# Antibody Fv design against a prephenate dehydratase domain-containing protein

The target is a prephenate dehydratase domain-containing protein from unclassified Nitrososphaerota, possibly a single domain of it.

Target (residues written without a prefix): MADELGLLRVMEHRQMVFLVLASYGRLEDIRIVYSIQPALDQCKKFFDRHKKISMAATIGGKNIKDTSTAAGHVKNSRVRYTAAICDADAAKIHRVPVVLSPVADKEENFTTFYVYEKRGPGESQGSVAQG

Starting Fv (heavy chain H: and light chain L:, each numbered sequentially): VH: QVQLQESGAELVRPGASVKLSCKASGYTFTDGQMNWVKQRPGQGLEWIGNINPYNDYKNYNQKFKDKATLTVDKSSNTAYIQLSSPTSEDSAVYYCTRGAGDFAYWGQGTTLTVSA VL: DIQLTQSPALMSASPGEKVTMTCSASSSSGGMYWYQQKPRSSPKPWIYLTSNLYSGVPARFSGSGSGTSYSLTISSMEAEDAATYYCQQQGAEPVTFGGGTKLELK

Predicted structure:
């Protein structure tokens, strides 16, 4: 497909995605953890160890759309008893301190990218493929 | 589309144990905690406690720890409150309410009347 | 236990009036939740974490506060706003509610 369009795949990039626990509280202060359901499902060992902590896939009765939304909610509320499970970039963007990293049951989570560039004389560099 | 359907009104004699139910639908039952709230006529709201359906962890208001027993049945997505040795002080509407940090969804309430 | 004191216990307002009710906590609660209750109905979630309105709550409502002092404001009273309002905290166990403010239409 890329070859038919005059595109050459020049590299395959895998980006590791780390789920972190982000909060303004200490681990012992946290009682509620917000995230999307797939991320919560990747952290079962954490919840097994911390039986008082409630999982929350909703905010204000609505499903959480992404992990950045969960981190943003924790940032906006600034309370010590809430936390988010999010990727490290979301915690960084929202400036919510990382309390535990990694938090997922499995250490390796990857997203694959393909980089393409144009073939031909006077070529130009390709752009980043999807995640 | 989250729904919390509570059991029907109960009339009991003093001392007769009673068990009220709250059937949940429209969400992942292990998400959040199920809370129980008491409201006596003309009075405010009192939190009884909650139960984490994921792991059965129970947290009681100390005032109710010898009165109420909270349980869940994950196979039927149902939460229960059992009241031991009811007295007239236990006559109230009992609500189940679900949320994490907030009480975003409420059942319709079950009226319990403990007769003289 | 964190005690929540709502003031006033009873108030009335004419249509169009600004309404403010308060919730005072005996110690810092880390945020406040509000519920509207009408007779023979379960409480309705109204405001979460101090200032966030639940879906369907009219924009004339707002919440504010921090530490031990919180308020609910209606910018312009409407007849449908007549109800009892409860505040609630979850910053410390046990979860506690205020005694309520009953708002009547004048």
């Amino acid at each position: 497909m890329a070859d038919e369009l005059g595109l050459l795949r020049v590299m395959e990039h895998r980006q590791m995605v780390f789920l972190v626990l982000a909060s303004y509280g200490r681990l012992e202060d946290i009682r509620i953890v917000y995230s999307i359901q797939p991320a919560l499902d990747q952290c079962k060992k954490f919840f097994d160890r911390h039986k008082k902590i409630s999982m929350a896939a909703t905010i204000g009765g609505k499903n959480i759309k992404d992990t950045s939304t969960a981190a943003g909610h924790v940032k906006n509320s600034r309370v010590r008893y809430t936390a988010a499970i999010c990727d490290a970039d979301a915690a960084k963007i929202h400036r919510v301190p990382v309390v535990l990293s990694p938090v997922a049951d499995k250490e390796e989570n990857f997203t694959t990218f393909y980089v393409y560039e144009k073939r031909g004389p006077g070529e130009s560099q390709g752009s980043v493929a999807q995640g | 589309q989250v729904q919390l359907q509570e059991s029907g009104a109960e009339l009991v004699r003093p001392g007769a144990s009673v068990k009220l139910s709250c059937k949940a639908s429209g969400y992942t039952f292990t998400d959040g905690q199920m809370n129980w709230v008491k409201q006596r006529p003309g009075q405010g709201l009192e939190w009884i406690g909650n139960i984490n359906p994921y792991n059965d962890y129970k947290n009681y208001n100390q005032k109710f720890k010898d009165k109420a027993t909270l349980t869940v049945d994950k196979s039927s997505n149902t939460a229960y409150i059992q009241l031991s040795s009811p007295t007239s002080e236990d006559s109230a509407v009992y609500y189940c309410t679900r949320g994490a940090g907030d009480f975003a969804y409420w059942g319709q309430g079950t009226t319990l009347t403990v007769s003289a | 236990d964190i005690q929540l004191t709502q003031s006033p216990a009873l108030m009335s307002a004419s249509p169009g009036e600004k309404v403010t009710m308060t919730c005072s906590a005996s110690s810092s609660s880390g945020g406040m939740y509000w519920y509207q209750q009408k007779p023979r109905s379960s409480p309705k979630p109204w405001i979460y974490l101090t200032s966030n309105l639940y879906s369907g709550v009219p924009a004339r409502f707002s919440g504010s506060g921090s530490g031990t002092s919180y308020s609910l404001t209606i910018s312009s009273m409407e007849a449908e706003d007549a109800a009892t309002y409860y505040c609630q905290q979850q910053g410390a166990e046990p979860v506690t509610f205020g005694g309520g403010t009953k708002l009547e239409l004048k």

Nothing here is measured in a lab: every structure is modelled, and every effect is called from the predicted interface.

## Variant 1

Note on H:N52T + H:Y54H + H:Y57T: predicted binding goes down sharply. The starting design remains the incumbent. Before these CDR-H2 swaps, H:N52 grazes K51 and I53, H:Y54 hydrogen-bonds to D48 and rests on M55, and H:Y57 lies against K51 and K52. The variant cannot be placed reliably, so its contacts are unknown, but losing two tyrosines plausibly removes much of the loop's grip.

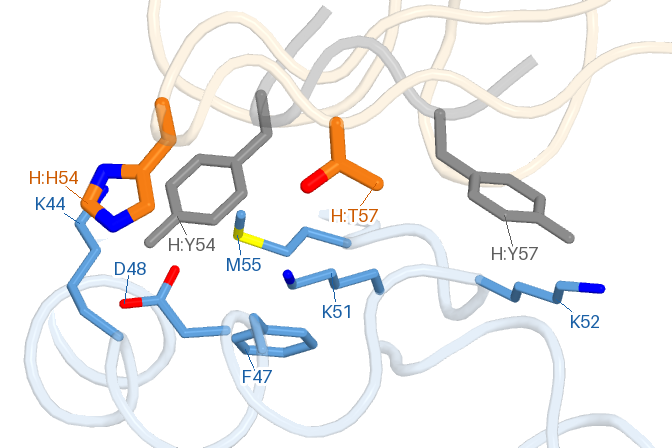
H:Y54H and H:Y57T near D48, K51, K52 and M55, with old side chains gray, new ones orange and target residues blue. Dashes in these pictures mark polar contacts in a single prediction; some don't hold up in repeat predictions, and the text doesn't count them.

## Variant 2

When H:D31N + H:Q33T + L:G31L is introduced, the modelled complex is tighter, and this becomes the incumbent. In CDR-H1, H:N31 hydrogen-bonds to Q37, which the aspartate only brushed, while the shorter H:T33 eases off S54. In CDR-L1, L:L31 reaches V79, adding a hydrophobic contact that glycine lacked. H:A100 shifts from A56 to I32. Either new contact at position 31 could contribute.

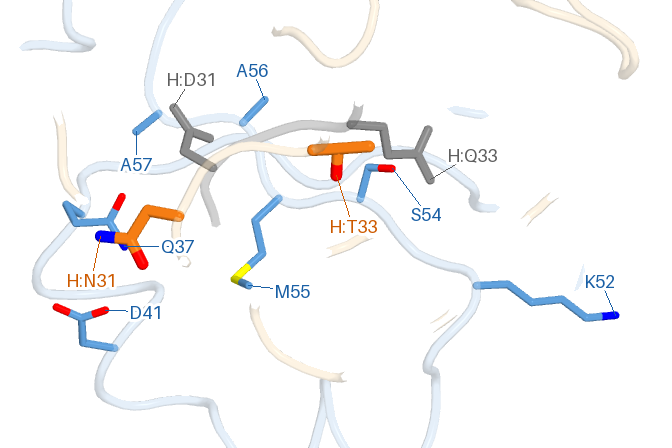
H:D31N and H:Q33T with Q37, S54, M55 and A57.

## Variant 3

The H:D102N + L:E93D variant is a drop, predicted to bind far worse. In CDR-L3, L:D93 forms a salt bridge with R31, where glutamate simply lay against it. In CDR-H3, H:N102 stays marginal at G60, and H:Y105 loses its packing on G61. The small contact changes do not explain so large a loss.

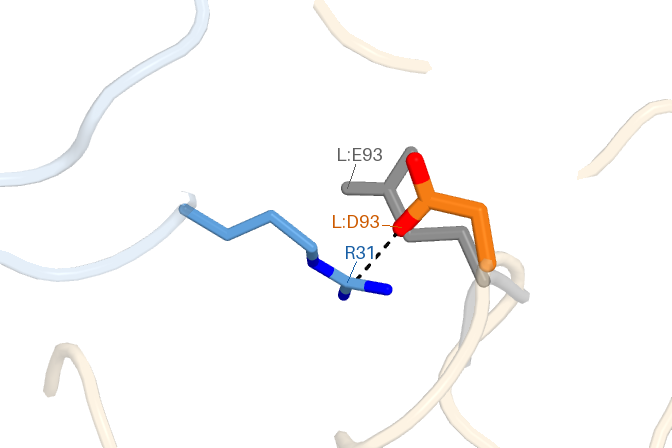
L:E93D beside R31.

## Variant 4

The likely effect of H:N31F + H:Y54R + H:D102E is that binding gets neither stronger nor weaker, so the incumbent stays. H:F31 gives up the Q37 hydrogen bond, which H:T28 picks up, and spreads over Q37, D41 and M55. H:R54 forms a salt bridge with D48, but loses F47 and M55 and brings positive charge close to K44. The longer H:E102 bonds to the G60 backbone. Gains and losses may cancel.

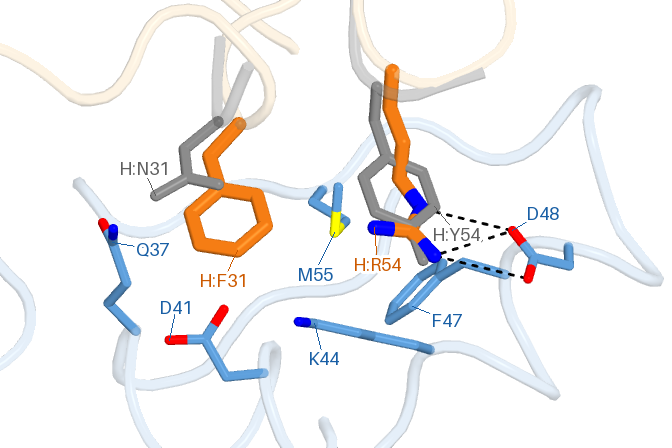
H:Y54R and H:N31F with Q37, D41, K44, F47, D48 and M55.

## Variant 5

Flag on H:T30V + H:G101T: possible no-op for predicted affinity. Neither swap is kept. H:V30 skims M55 just as threonine did. H:T101 fills space against I32 and Y34 that glycine hardly used, and H:D102 bonds to the G60 backbone. However, H:A100 loses I32, so CDR-H3 may merely be trading contacts.

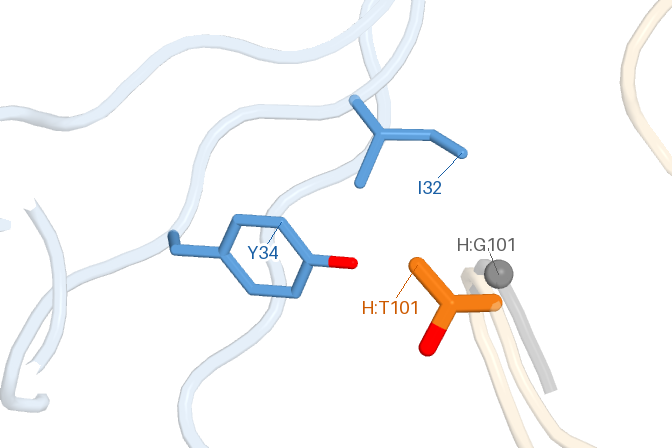
H:G101T beside I32 and Y34.

## Variant 6

Note on H:Y57N + H:A100S: predicted binding goes down, and the incumbent holds. H:S100 keeps I32 and adds a hydrogen bond to the M55 backbone. H:N57 keeps K51 but loses K52. A tyrosine ring can cover the hydrocarbon stems of both lysines, so its removal is a plausible cost, consistent with variant 1.

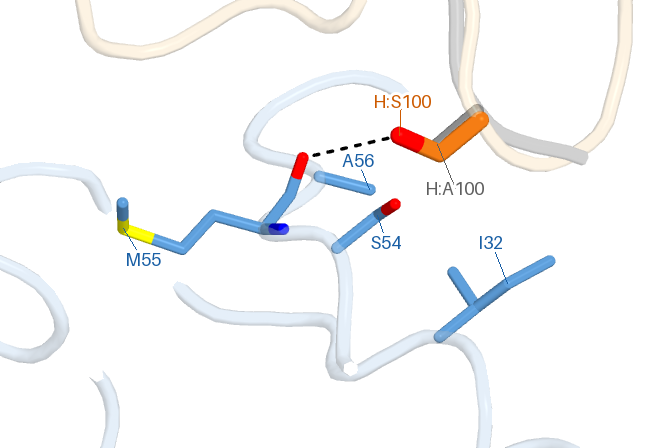
H:A100S with I32, S54, M55 and A56.

## Variant 7

When H:N59D + H:Y105D + L:L31Y is introduced, the modelled complex is weaker, and the swaps are discarded. Position H:59 has no lasting target contact either way. L:Y31 leaves V79 for S77 and bonds to its backbone. At the end of CDR-H3, H:D105 loses both the packing and the backbone hydrogen bond that tyrosine made at G61, making it the main suspect.

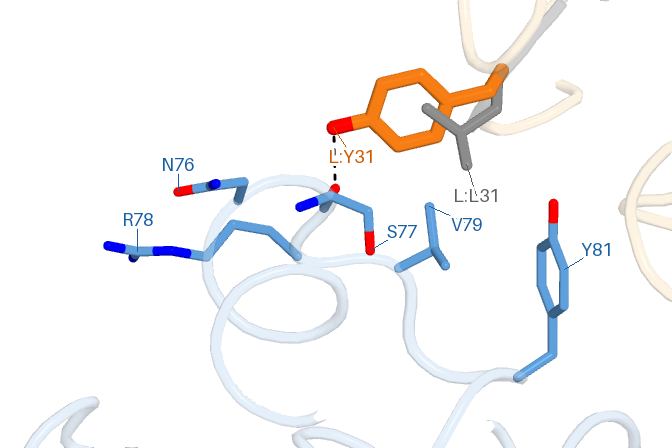
L:L31Y with S77, V79 and Y81.

## Variant 8

The H:A100F + L:Y33F variant is a drop, with much poorer predicted binding. In CDR-L1, L:F33 is as marginal at Y81 as tyrosine was. H:F100 contacts R31 instead of I32, H:N31 loses its packing on Q37, and H:G32 gains a backbone bond to M55. The rearrangement suggests that the alanine's site cannot take a ring, though the lost L:Y33 hydroxyl could also matter.

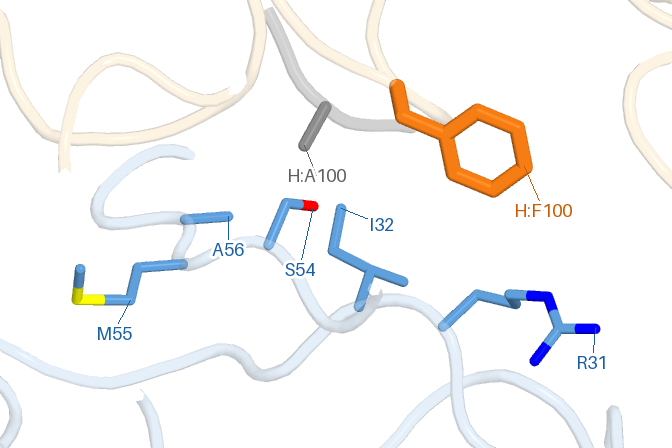
H:A100F with R31, I32, M55 and A56.

## Variant 9

The likely effect of H:D102Q + H:Y105F + L:L31F is that binding gets weaker, leaving the incumbent in place. H:Q102 adds hydrogen bonds to Y34 and the G60 backbone, and L:F31 covers S77 as well as V79. H:F105 still lies on G61 but has no hydroxyl to bond with its backbone. As in variant 7, losing that bond accompanies a decline.

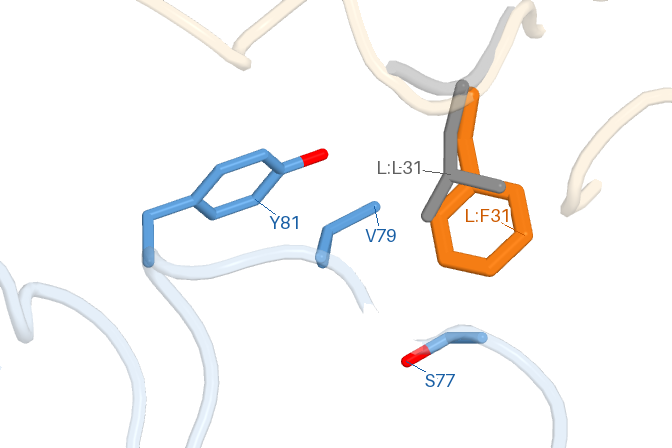
L:L31F with S77, V79 and Y81.

## Variant 10

Flag on H:N31T + H:D56G: possible affinity gain in the prediction. This is the new incumbent. H:T31 keeps the Q37 hydrogen bond and adds packing on M55, as suits a side chain with both a hydroxyl and a methyl. H:T28 settles against Q37 and H:G32 bonds to the M55 backbone, while H:Y54 loses its packing on K44. H:G56, like the aspartate, stays clear of the target, so any contribution is probably indirect, through CDR-H2 shape or charge.

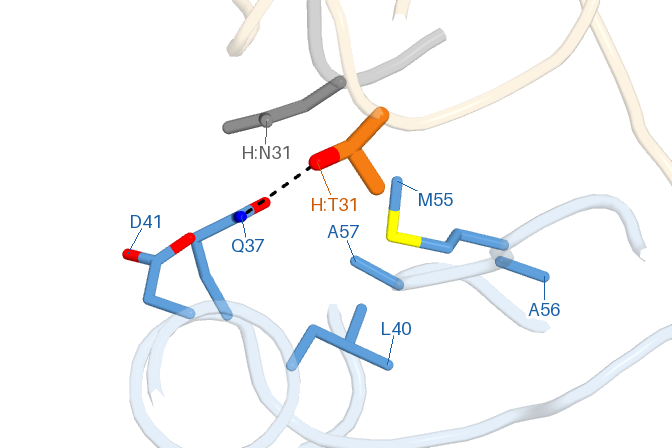
H:N31T with Q37, L40, D41 and M55.

## Variant 11

Note on H:T31Y + H:Y54N + L:E93W: predicted binding goes down, so nothing is carried forward. H:Y31 trades the Q37 hydrogen bond for one to D41, and L:W93 lies against R31, which glutamate now only grazes. H:N54 scarcely reaches D48, whereas tyrosine bonded to D48 and the K44 backbone and covered F47 and M55. The H:T28, H:G32 and H:N52 contacts also go. Emptying the H:Y54 site is the likeliest cost.

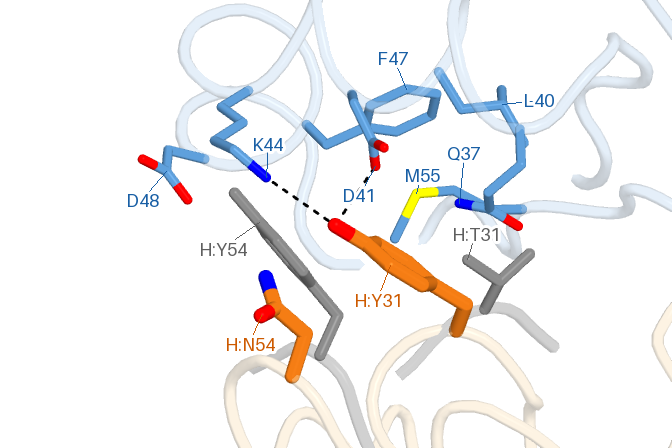
H:T31Y and H:Y54N with Q37, D41, K44, F47, D48 and M55.

## Variant 12

When H:T31H + H:Y105Q + L:Q90Y is introduced, the modelled complex is weaker, and the incumbent stands. H:H31 keeps Q37 and M55 and adds L40 and a bond to D41. In CDR-L3, L:Y90 retains the backbone bond to R31 and adds packing on R31 and I32. But H:Q105 all but leaves G61, and the H:G32 bond disappears. Extra contacts elsewhere again seem unable to replace H:Y105.

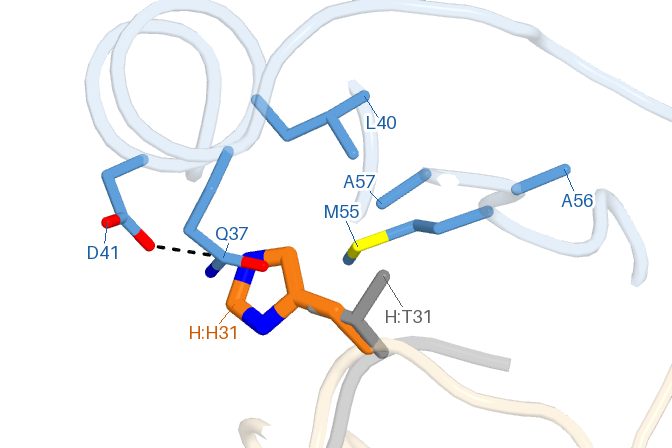
H:T31H with Q37, L40, D41 and M55.

## Variant 13

The H:G32K + H:D102G + L:Q90L variant is a drop, predicted to bind far worse. In the incumbent, H:G32 and L:Q90 make backbone bonds to M55 and R31 respectively, and H:D102 brushes G60 and G61. No trustworthy complex emerges, so contacts cannot assign blame. One possibility is that lysine crowds a spot where glycine lets the two backbones meet.

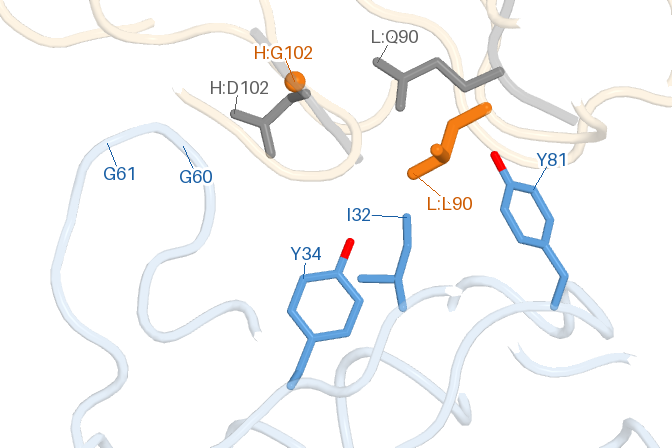
L:Q90L and H:D102G with I32, Y34, G60, G61 and Y81.

## Variant 14

The likely effect of H:A104N + L:E93W is that binding stays about level, and the incumbent is unchanged. In CDR-H3, H:N104 turns a glancing contact with G61 into packing. L:W93 does the same at R31, while the H:G32 bond is lost. Tryptophan looks tolerated here, which points toward the heavy-chain swaps as the problem in variant 11.

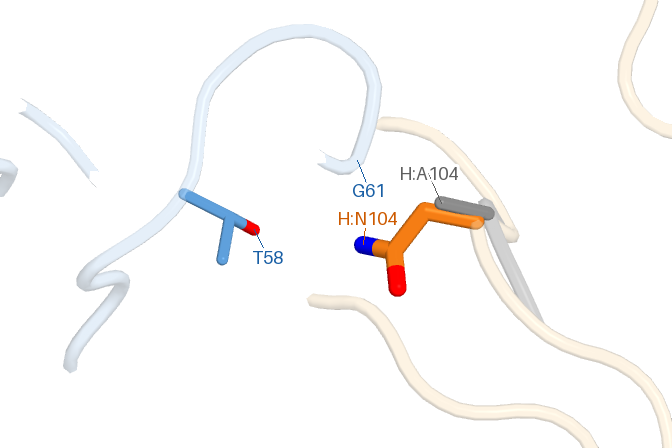
H:A104N beside T58 and G61.

## Variant 15

Flag on H:N55F + L:G30H: possible large affinity loss in the prediction. The incumbent remains. H:N55 lay against K51 and bonded to its backbone. Phenylalanine cannot make that bond and moves to K44 and D48. H:Y54 swaps F47 packing for K44, and the H:G32 and H:N52 bonds vanish. In CDR-L1, L:H30 and L:L31 both reach Y81, where L:G30 had only skimmed V79. Disruption of CDR-H2 probably outweighs those additions.

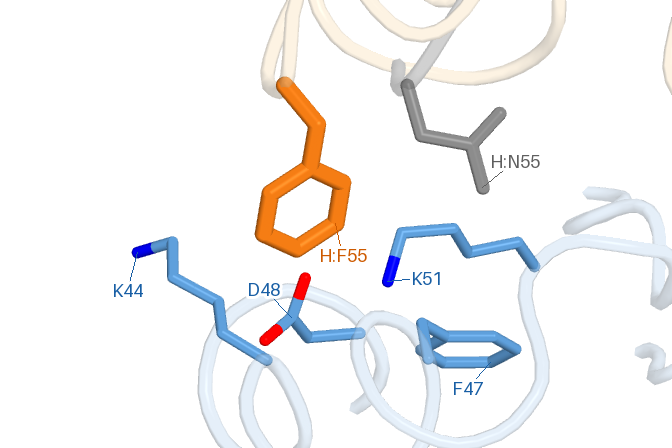
H:N55F with K44, F47, D48 and K51.

## Variant 16

Note on H:N52L + L:A92P + L:P94T: predicted binding goes up, and this becomes the incumbent. H:L52 exchanges a bond to the I53 backbone for packing along K52, I53 and S54. In CDR-L3, L:P92 nestles against R31 and Y81, where alanine hardly met R31, while position L:94 stays off the target. H:D102 gains packing on I59 and G60, and L:Q90 on I32. Backbone bonds from H:G32, L:Q90 and L:G91 are lost. Closer nonpolar fit may more than repay them, though no swap is isolated.

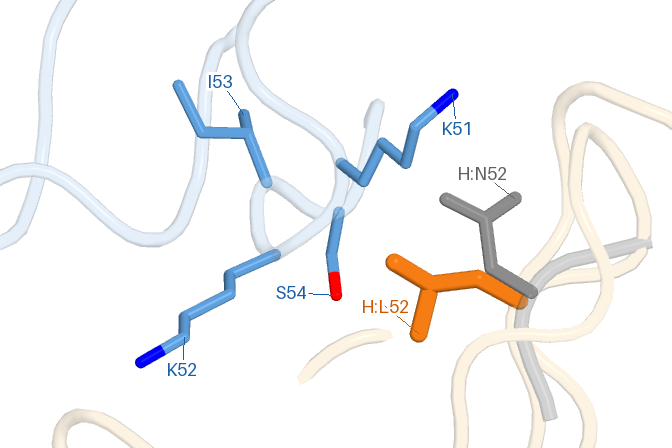
H:N52L with K51, K52, I53 and S54.

## Variant 17

When H:A104S + L:L31Y is introduced, the modelled complex is about the same, so the incumbent is retained. H:S104 adds a hydrogen bond to the G61 backbone. L:Y31 trades V79 for H73, N76 and S77, bonding to the S77 backbone. L:L49 gains I59, but H:D102 loses its packing on I59 and G60. With tyrosine apparently tolerated at L:31, H:Y105D looks more likely to explain variant 7.

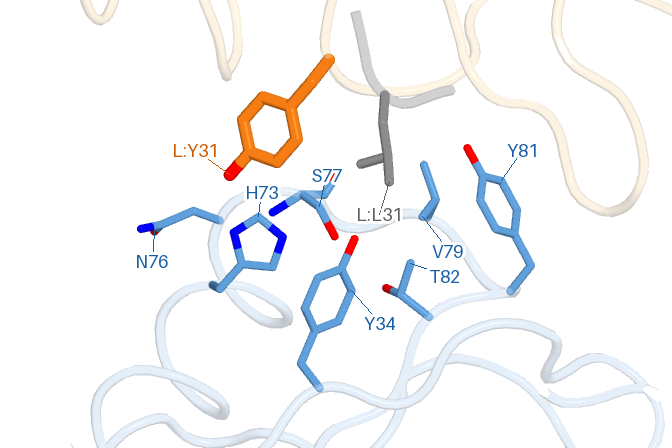
L:L31Y with H73, N76, S77 and V79.

## The best design

Variant 16 is best overall, with a confidently modelled interface and far better predicted binding than the start. It carries H:D31T + H:Q33T + H:N52L + H:D56G + L:G31L + L:A92P + L:P94T.

Final Fv: VH: QVQLQESGAELVRPGASVKLSCKASGYTFTTGTMNWVKQRPGQGLEWIGNILPYNGYKNYNQKFKDKATLTVDKSSNTAYIQLSSPTSEDSAVYYCTRGAGDFAYWGQGTTLTVSA VL: DIQLTQSPALMSASPGEKVTMTCSASSSSGLMYWYQQKPRSSPKPWIYLTSNLYSGVPARFSGSGSGTSYSLTISSMEAEDAATYYCQQQGPETVTFGGGTKLELK

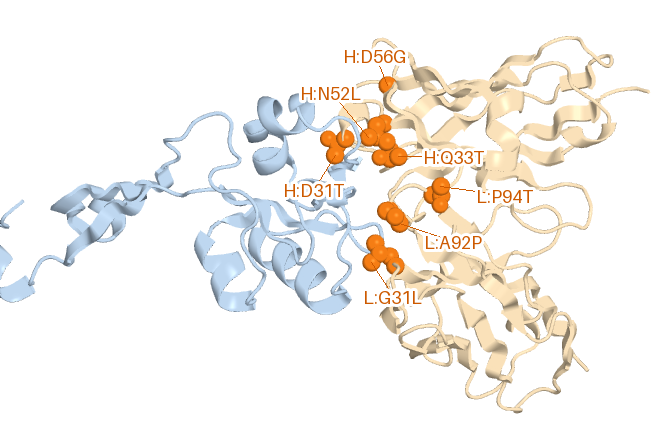
The whole final complex, with the target pale blue, the binder pale orange and side chains that differ from the start as orange spheres.

## What the target wants

Because the swaps come in groups, preferences at single positions are inferences.

The predictions favor a CDR-H2 that covers the K44 to M55 stretch. That means tyrosine at H:54 for D48, F47 and M55, asparagine at H:55 for the K51 backbone, tyrosine at H:57 across K51 and K52, and leucine at H:52. Arginine at H:54 appears in a variant that only breaks even. In CDR-H1, they favor compact residues: threonine at H:31 for Q37 and M55, threonine at H:33, which ends up hydrogen-bonded to S54, and glycine at H:32.

CDR-H3 does best with a small H:A100 against I32, H:D102 beside I59 and G60, and H:Y105 offering both ring and hydroxyl to G61. Every variant replacing that tyrosine fares worse. On the light chain, the predictions favor leucine at L:31 against V79, proline at L:92 against R31 and Y81, and L:E93, which finally forms a salt bridge with R31. The untested L:Y48, L:L49 and L:Y54 cover I59, G60 and H73.

The predictions argue against shrinking the interface tyrosines, putting bulk at H:32, H:55 or H:100, and combining H:D102N with L:E93D. They also show no net gain from variants with aromatic rings at H:31 or L:31, even where those rings touch more of the target.